# Sequence changes in a minibinder against an SRPBCC domain-containing protein

The target was an SRPBCC domain-containing protein from a Chloroflexota bacterium.

Target sequence: MVQASTDAIVQEVEYPHPIDLVWEALTDRDAIAEWAFVEGAVVEGFRPEVGARYSFVDPDAEGWSGRVEGEILAVEPPHRLSYTWVGDGGSTVVTFILASTAHGTRLRLEQTGFDRYGENGQRARESMDEGWGRHILRGSFERVLDKLALKDQPRT

Starting binder sequence: GFDEVYESMPPESESLFDDLLFFVSMDLFSLPREERRALNDIHRRIDELRERFRENGGELSPEDRRRLRRAMEELYERNGDPFAEYFARR

This is the structural model for those sequences.
Amino acid sequence: MVQASTDAIVQEVEYPHPIDLVWEALTDRDAIAEWAFVEGAVVEGFRPEVGARYSFVDPDAEGWSGRVEGEILAVEPPHRLSYTWVGDGGSTVVTFILASTAHGTRLRLEQTGFDRYGENGQRARESMDEGWGRHILRGSFERVLDKLALKDQPRT
Amino acid sequence: GFDEVYESMPPESESLFDDLLFFVSMDLFSLPREERRALNDIHRRIDELRERFRENGGELSPEDRRRLRRAMEELYERNGDPFAEYFARR
């Protein structure tokens, strides 16, 4: 049983896909643009290299915070990716950890640093936890993985 | 209902607008694109009212106050108790 932390997001999902495919989905800019929060988002600058800076922009958002920026903190293919996630007046760290299993790949998502939102930390954590779980990890990310797996199949 | 929530909201201030805009922004991370359009509209309307509030020396006209109330009501209808709880702590 996993208990929610007051200061962190932790989620785990197992996918029926090899670890290198899951890693590609996490690190390929076009894949990220398809699975990340906002369909049709523009991803700029993402390179899986420590120190690379990136941005993620909702093109439909005007005059409000539809922009995430950050810096890559760790890249250990195919097991670990970590980056800062800066938006809406706060700053967190997102970490993905992958492990091969007998039937695919276990993905662990951790996001920490919600205290940097001050009194808004609980609201930010709760909203992002729901988005990661329902919308992304058990939604758009699965669809991207399935699409990538089809591309690797030989034609008949 | 919303009438009771509205009567207990913090007074009009820069921080009320900041809190409203933050609240809307957090909903956008968890929603599909078709639902985001309504929230983007609410966000834009609140932001425009914040700009008028600033331009008018920290006050809203009665008409703009009614517009703000409608935007808050739309957020309450979408969120329910989470909206009321967030602002009760303010």
């Amino acid at each position: 049983m996993v208990q929610a932390s007051t200061d962190a997001i932790v989620q785990e999902v197992e996918y029926p896909h090899p670890i290198d495919l899951v890693w590609e989905a996490l690190t390929d800019r076009d894949a990220i643009a398809e699975w990340a929060f906002v369909e049709g988002a523009v991803v700029e600058g993402f390179r899986p290299e420590v120190g690379a800076r990136y941005s993620f922009v909702d093109p439909d958002a005007e005059g409000w915070s539809g922009r995430v920026e950050g810096e890559i903190l760790a890249v250990e293919p195919p097991h670990r990716l970590s980056y800062t996630w800066v938006g809406d007046g706060g700053s967190t760290v997102v970490t993905f950890i992958l492990a091969s299993t007998a039937h695919g790949t276990r993905l662990r998502l951790e996001q920490t640093g919600f205290d940097r939102y001050g009194e808004n930390g609980q609201r930010a954590r709760e909203s992002m936890d729901e988005g990661w779980g329902r919308h992304i990890l058990r939604g758009s990310f699965e669809r991207v993985l399935d699409k990538l797996a089809l591309k690797d199949q030989p034609r008949t | 209902g919303f009438d009771e929530v509205y009567e207990s909201m913090p007074p009009e201030s820069e921080s009320l607008f900041d809190d409203l805009l933050f609240f809307v922004s957090m909903d956008l991370f968890s929603l599909p694109r078709e639902e985001r359009r309504a929230l983007n509209d609410i966000h834009r309307r609140i932001d425009e009212l914040r700009e008028r509030f600033r331009e008018n020396g920290g006050e809203l006209s009665p008409e703009d106050r009614r517009r703000l109330r409608r935007a808050m009501e739309e957020l309450y209808e979408r969120n329910g108790d989470p909206f009321a709880e967030y602002f009760a702590r303010r």

All structures and outcomes reported here were predicted by computation, and none was measured.

## 1. M26F

M26, in the binder's second helix, had no assignable partners because the starting design could not be placed reliably on the target. Modeling suggested that, upon M26F, the binder lost affinity. The variant's placement was also uncertain, so no contact explained the loss, and the starting sequence remained the working design.

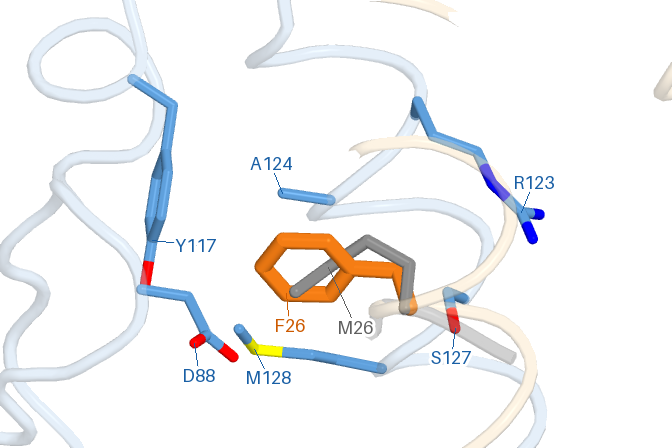
M26F near target residues Y117, R123 and M128, with the old side chain in gray, the new one in orange and the target's residues in blue. Dashes in these pictures mark polar contacts in a single prediction; the discussion ignores those that don't recur across predictions.

## 2. F29N

F29, one turn further along helix 2, likewise had no defined contacts. The F29N variant's affinity was estimated to be lower than that of the working design. Exchanging the ring for a short amide produced no dependable binding mode, and the change was dropped.

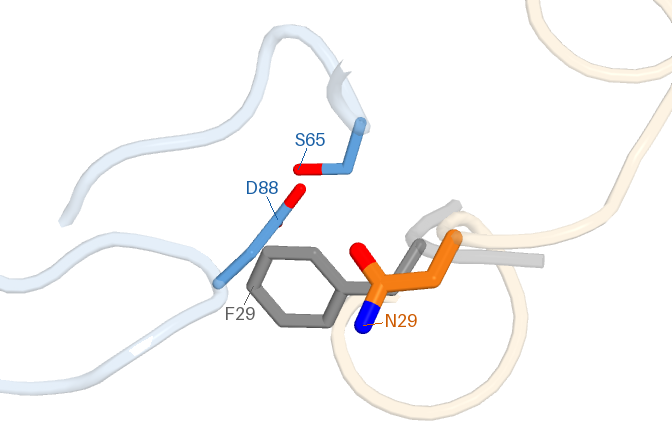
F29N near target S65 and D88, with the old binder laid onto the new pose.

## 3. M26I

This change replaced the flexible M26, whose partners were still unknown, with a β-branched residue. Upon M26I, the complex was predicted to form less readily. The binder's position stayed unresolved, leaving the cause unclear, and methionine was retained.

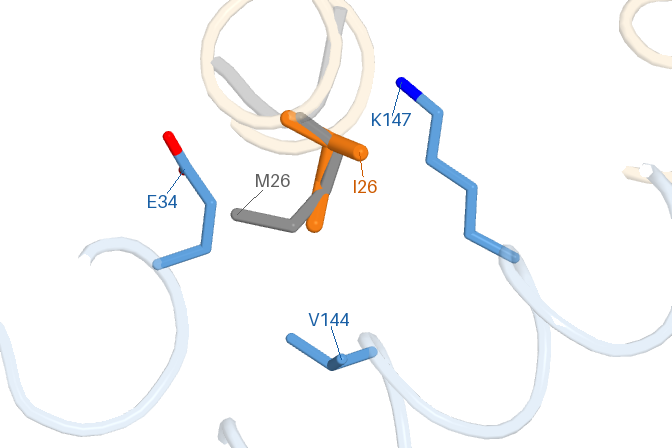
M26I near target E34, V144 and K147, with the old binder laid onto the new pose.

## 4. Y86N

Y86, in binder helix 5, had no established contacts either. In the model, Y86N seemed to diminish affinity. There was no trustworthy complex from which to infer a reason, and the tyrosine stayed.

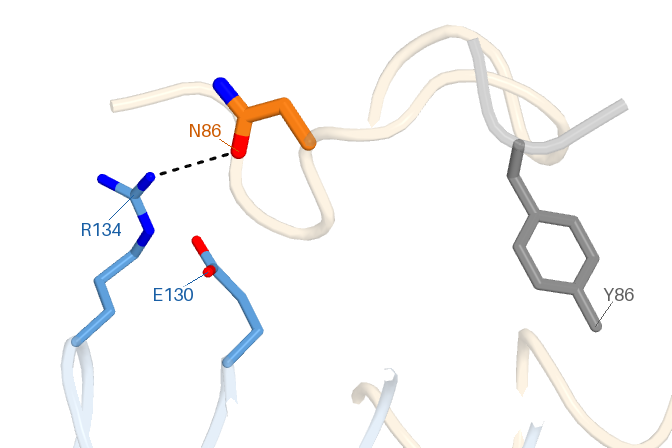
Y86N near target E130 and R134, with the old binder laid onto the new pose.

## 5. F29Q

Binder F29, still without known partners, was changed to glutamine. The predicted result was a large improvement on the working design.

The binder now adopted a well-defined position. Q29 lay against target W64, W85 and G87 and hydrogen-bonded to the backbone of target D88. Glutamine probably suited this site because its methylene groups could rest against the tryptophans while its amide reached the backbone. Phenylalanine cannot form that bond, and asparagine may have been too short to do so. F29Q was carried forward.

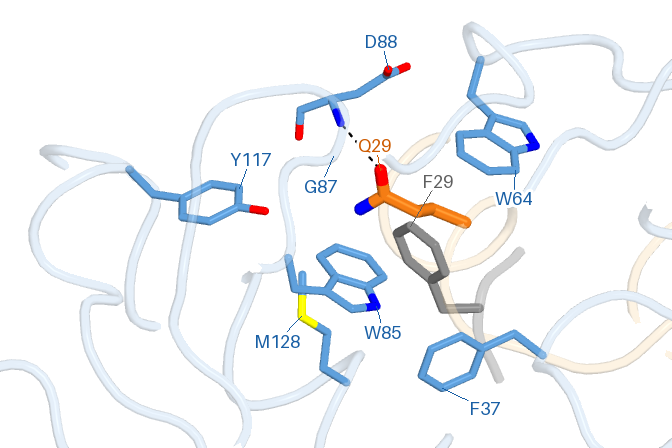
F29Q among target W64, W85, G87 and D88.

## 6. D27Q+Q29F+R44K

In helix 2, D27 formed a salt bridge with target R123 and a hydrogen bond with target S127, while Q29 occupied the site beside target W64 and D88. In helix 3, R44 paired with target E62. It appeared from the model that D27Q+Q29F+R44K left affinity far lower.

The defined binding mode disappeared. Undoing F29Q was a plausible cause, although removing the charge at binder position 27 or shortening the basic residue at 44 could have contributed. None of the changes was kept.

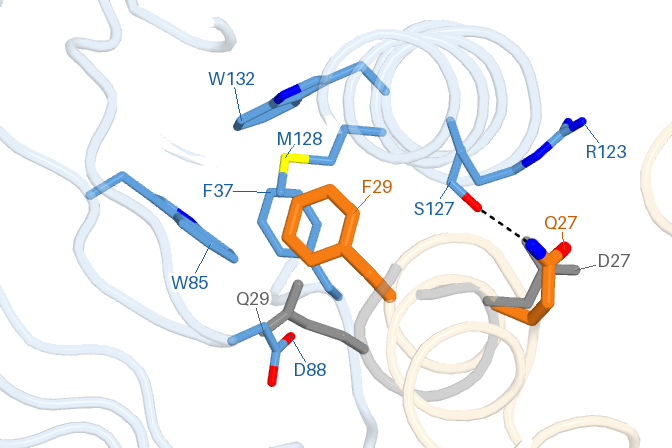
Q29F and D27Q near target W85, D88, R123 and S127.

## 7. Q29K

Binder Q29, which touched target W64, W85 and G87 and bonded to the D88 backbone, was changed to lysine. Modeling suggested that the binder lost much of its affinity.

The variant could no longer be positioned with confidence. Although target D88 is acidic, the glutamine had engaged its backbone, and a charged amine was probably costly to bury beside the tryptophans. Q29 was retained.

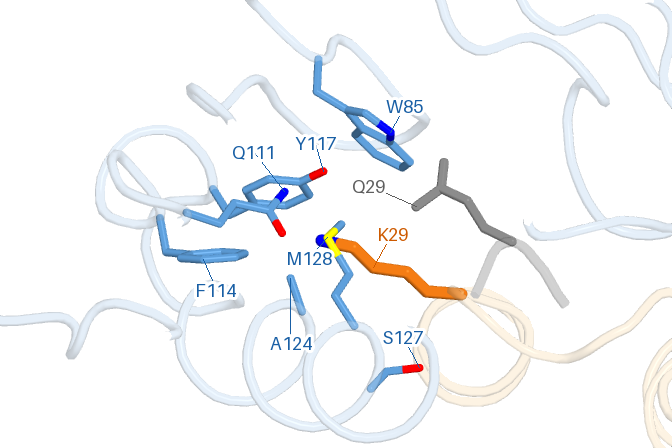
Q29K near target W85, Y117 and M128, with the variant laid onto the earlier design's pose.

## 8. H43W

H43, in binder helix 3, rested on target G63 and hydrogen-bonded to its backbone. The H43W variant's affinity was estimated to be higher than that of the working design.

W43 still covered G63 but made no hydrogen bond. Glycine leaves its backbone exposed, and the broad indole ring may have matched that surface better. Helix 2 also adjusted: M26 exchanged target D88 for M128, and Q29 leaned on target D88 in place of W85 and G87. The benefit may therefore have been partly indirect. H43W joined the working design.

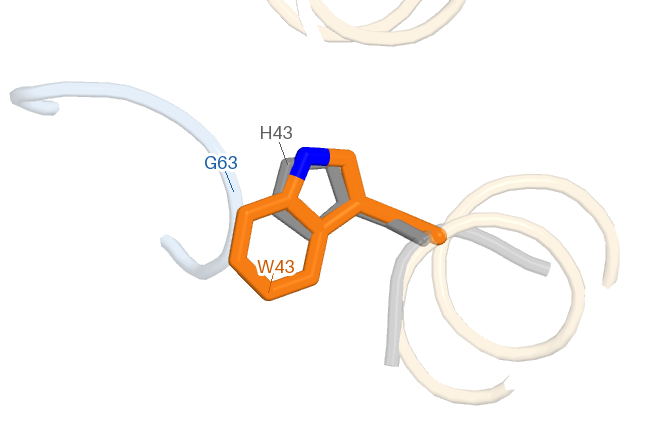
H43W beside target G63.

## 9. F23T+R44H+E85T

F23, in helix 2, lay against target R123 and bonded to it through the binder backbone. R44 formed a salt bridge with target E62, and E85, in helix 5, hydrogen-bonded to target Q122 while sitting near the like-charged E126. Upon F23T+R44H+E85T, the complex was predicted to form far less readily.

No reliable arrangement remained. Any relief of repulsion at position 85 was presumably outweighed by loss of the ring, the salt bridge or the bond to Q122, but these effects could not be separated. The variant was discarded.

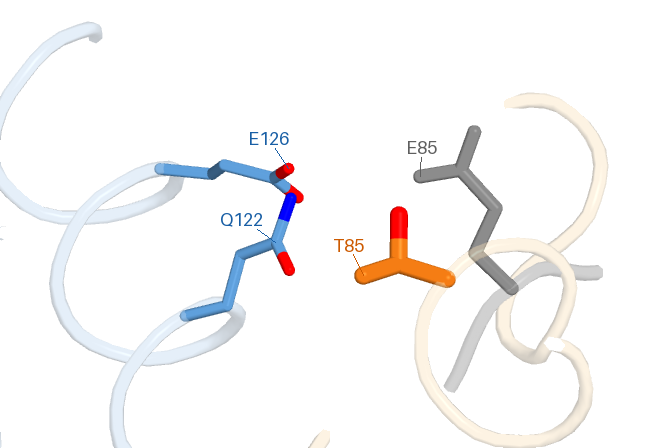
E85T near target Q122 and E126.

## 10. R89K

R89, at the end of binder helix 5, hydrogen-bonded to target Q122. R89K seemed to leave the predicted affinity intact. The lysine only grazed Q122, which suggested that this bond contributed little. The working design kept arginine.

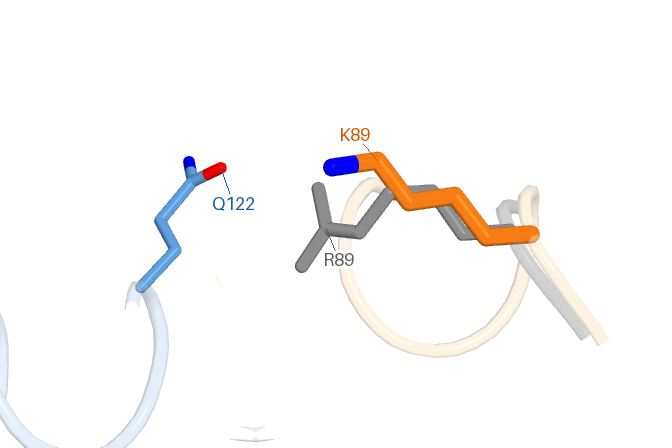
R89K beside target Q122.

## 11. F23L

Binder F23, which contacted target R123 through both side chain and backbone, was changed on its own to leucine. The computed result was a large regression from the working design.

The binder lost its settled position. Leucine is also hydrophobic and has the same backbone groups, so the flat aromatic ring was probably what mattered, perhaps through a cation–π interaction with the arginine. This was consistent with variant 9, which also lacked the ring. F23 was retained.

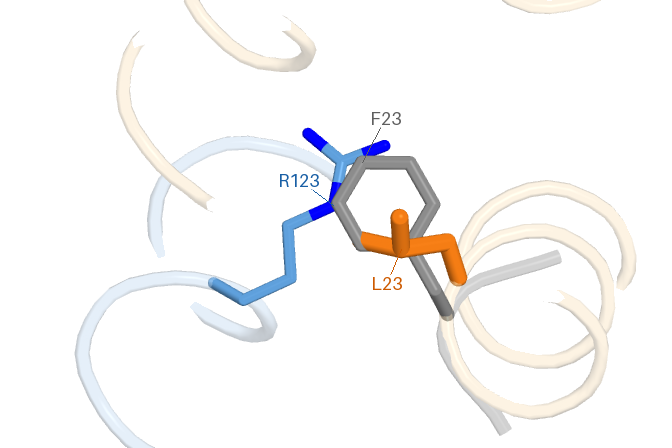
F23L beside target R123.

## 12. R36N+N40L+P82S

In helix 3, R36 formed a salt bridge with target D58, and N40 made only marginal contact with target E62. P82, in helix 5, rested against target E126. It appeared that R36N+N40L+P82S left the modelled affinity higher.

N36 had no persistent partner, L40 lay along E62, and S82 hydrogen-bonded to E126. Elsewhere, binder F22 gained contact with target Y117, binder R33 met target V38, and the backbone of binder D27 bonded to target S127. Leucine plausibly covered the aliphatic part of one glutamate, while serine offered the other a hydrogen-bond donor that proline lacks. No single change could be credited, and all three were carried forward.

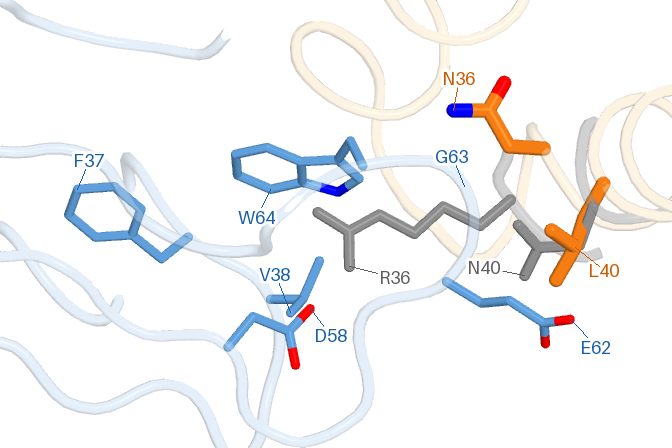
R36N and N40L near target V38, D58 and E62.

## 13. M26V+Q29F+W43R

Binder M26 touched target R123, A124 and M128 and made a backbone hydrogen bond to S127. Q29 engaged target W64 and D88, and W43 covered target G63. Modeling suggested that, upon M26V+Q29F+W43R, the binder lost affinity.

The complex remained well defined. V26 touched target R123, A124 and S127 and kept the backbone bond, but did not reach M128. F29 fitted against target W64 and M128 without bonding to D88, and R43 both touched and hydrogen-bonded to G63. The bonds from the binder's D27 backbone to target S127 and from binder E35 to target H135 were lost. Phenylalanine could thus be accommodated at position 29 in this background. The missing amide bond may have contributed to the decline, as may either other change, and the variant was dropped.

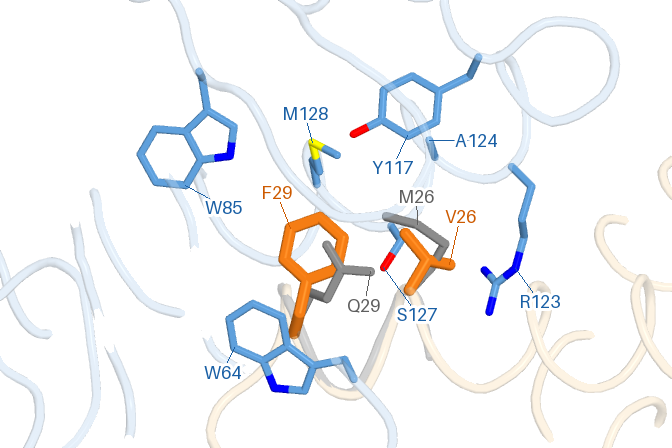
M26V and Q29F among target W64, R123, A124, S127 and M128.

## 14. D18N+R66E+R89K

D18 in helix 2 and R66 in helix 4 had no lasting contact with the target, whereas R89 bonded to target Q122. The D18N+R66E+R89K variant's affinity was estimated to be close to that of the working design.

N18 and E66 found no stable partners, K89 only brushed Q122, and binder R90 lost its salt bridge with target E119. These interactions at the binder's C terminus therefore seemed dispensable. The changes were not adopted.

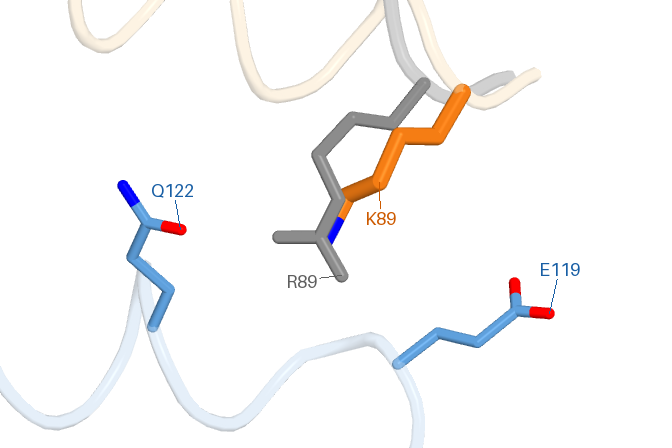
R89K near target E119 and Q122.

## 15. R89K

Binder R89, still bonded to target Q122, was changed alone in the updated working design. Upon R89K, the complex was predicted to form about as readily as before. This time the lysine preserved the hydrogen bond. Similar outcomes with and without it pointed to a tolerant position, and arginine remained in place.

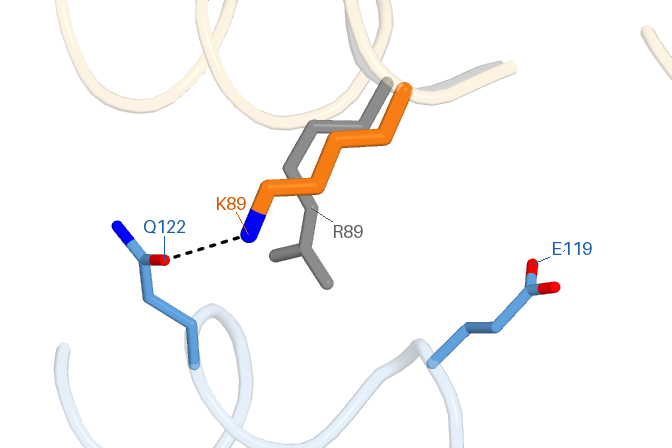
R89K alongside target E119 and Q122.

## 16. F22I

F22, in binder helix 2, lay against target G89, Y117 and N120. In the model, F22I seemed to leave affinity about where it was.

I22 made only a glancing contact with N120. Binder M26 moved from target M128 to Y117, the binder's S25 bonded to the backbone of target G63, and its L28 backbone bonded to target W64. The salt bridge from binder R90 to target E119 was lost. The new helix 2 contacts may have compensated for the missing ring. The change was not carried forward.

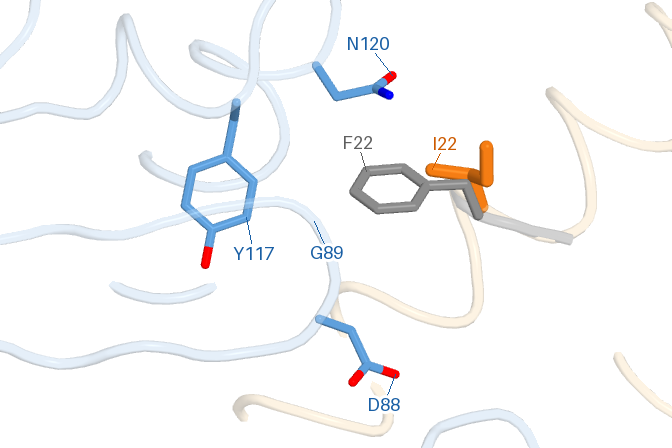
F22I near target G89, Y117 and N120.

## Final design and target preferences

The best design was variant 12, which carried F29Q+R36N+N40L+H43W+P82S. It was predicted to bind far better than the starting design, with a confidently modelled interface.

Final binder sequence: GFDEVYESMPPESESLFDDLLFFVSMDLQSLPREENRALLDIWRRIDELRERFRENGGELSPEDRRRLRRAMEELYERNGDSFAEYFARR

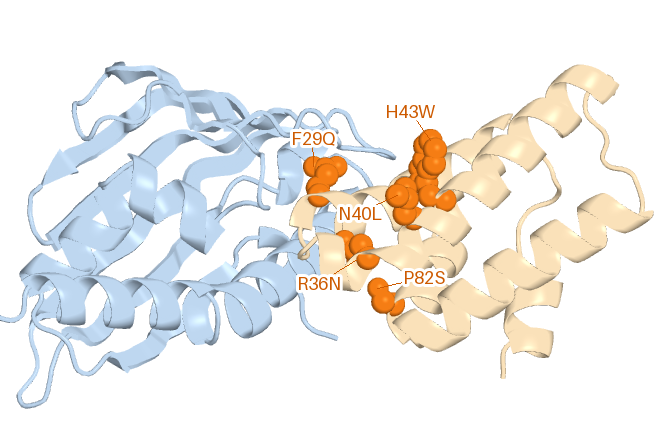
The final complex, with the target in pale blue, the binder in pale orange and the side chains that differ from the start as orange spheres.

The predictions favored an interface centered on binder helix 2. The clearest preferences were for glutamine at 29, a neutral amide able to lie on target W64 and reach the D88 backbone, and for an aromatic ring at 23 against target R123. Flexible methionine was preferred at 26, beside target R123, A124 and M128, although its single replacements were tested only before the binder had a defined position.

On the flanks, the predictions favored tryptophan at 43 over target G63 and, as a group, asparagine at 36, leucine at 40 against target E62 and serine at 82 bonded to target E126. An acid at 27 and arginine at 44 complemented target R123 and E62, but neither was tested alone. Binder position 22 tolerated isoleucine, 89 tolerated lysine, and 18 and 66 accepted changes of charge in a combined variant.

The changes to avoid, on these predictions, were lysine, asparagine or phenylalanine at 29, loss of the ring at 23 and, less certainly, aromatic or β-branched residues at 26.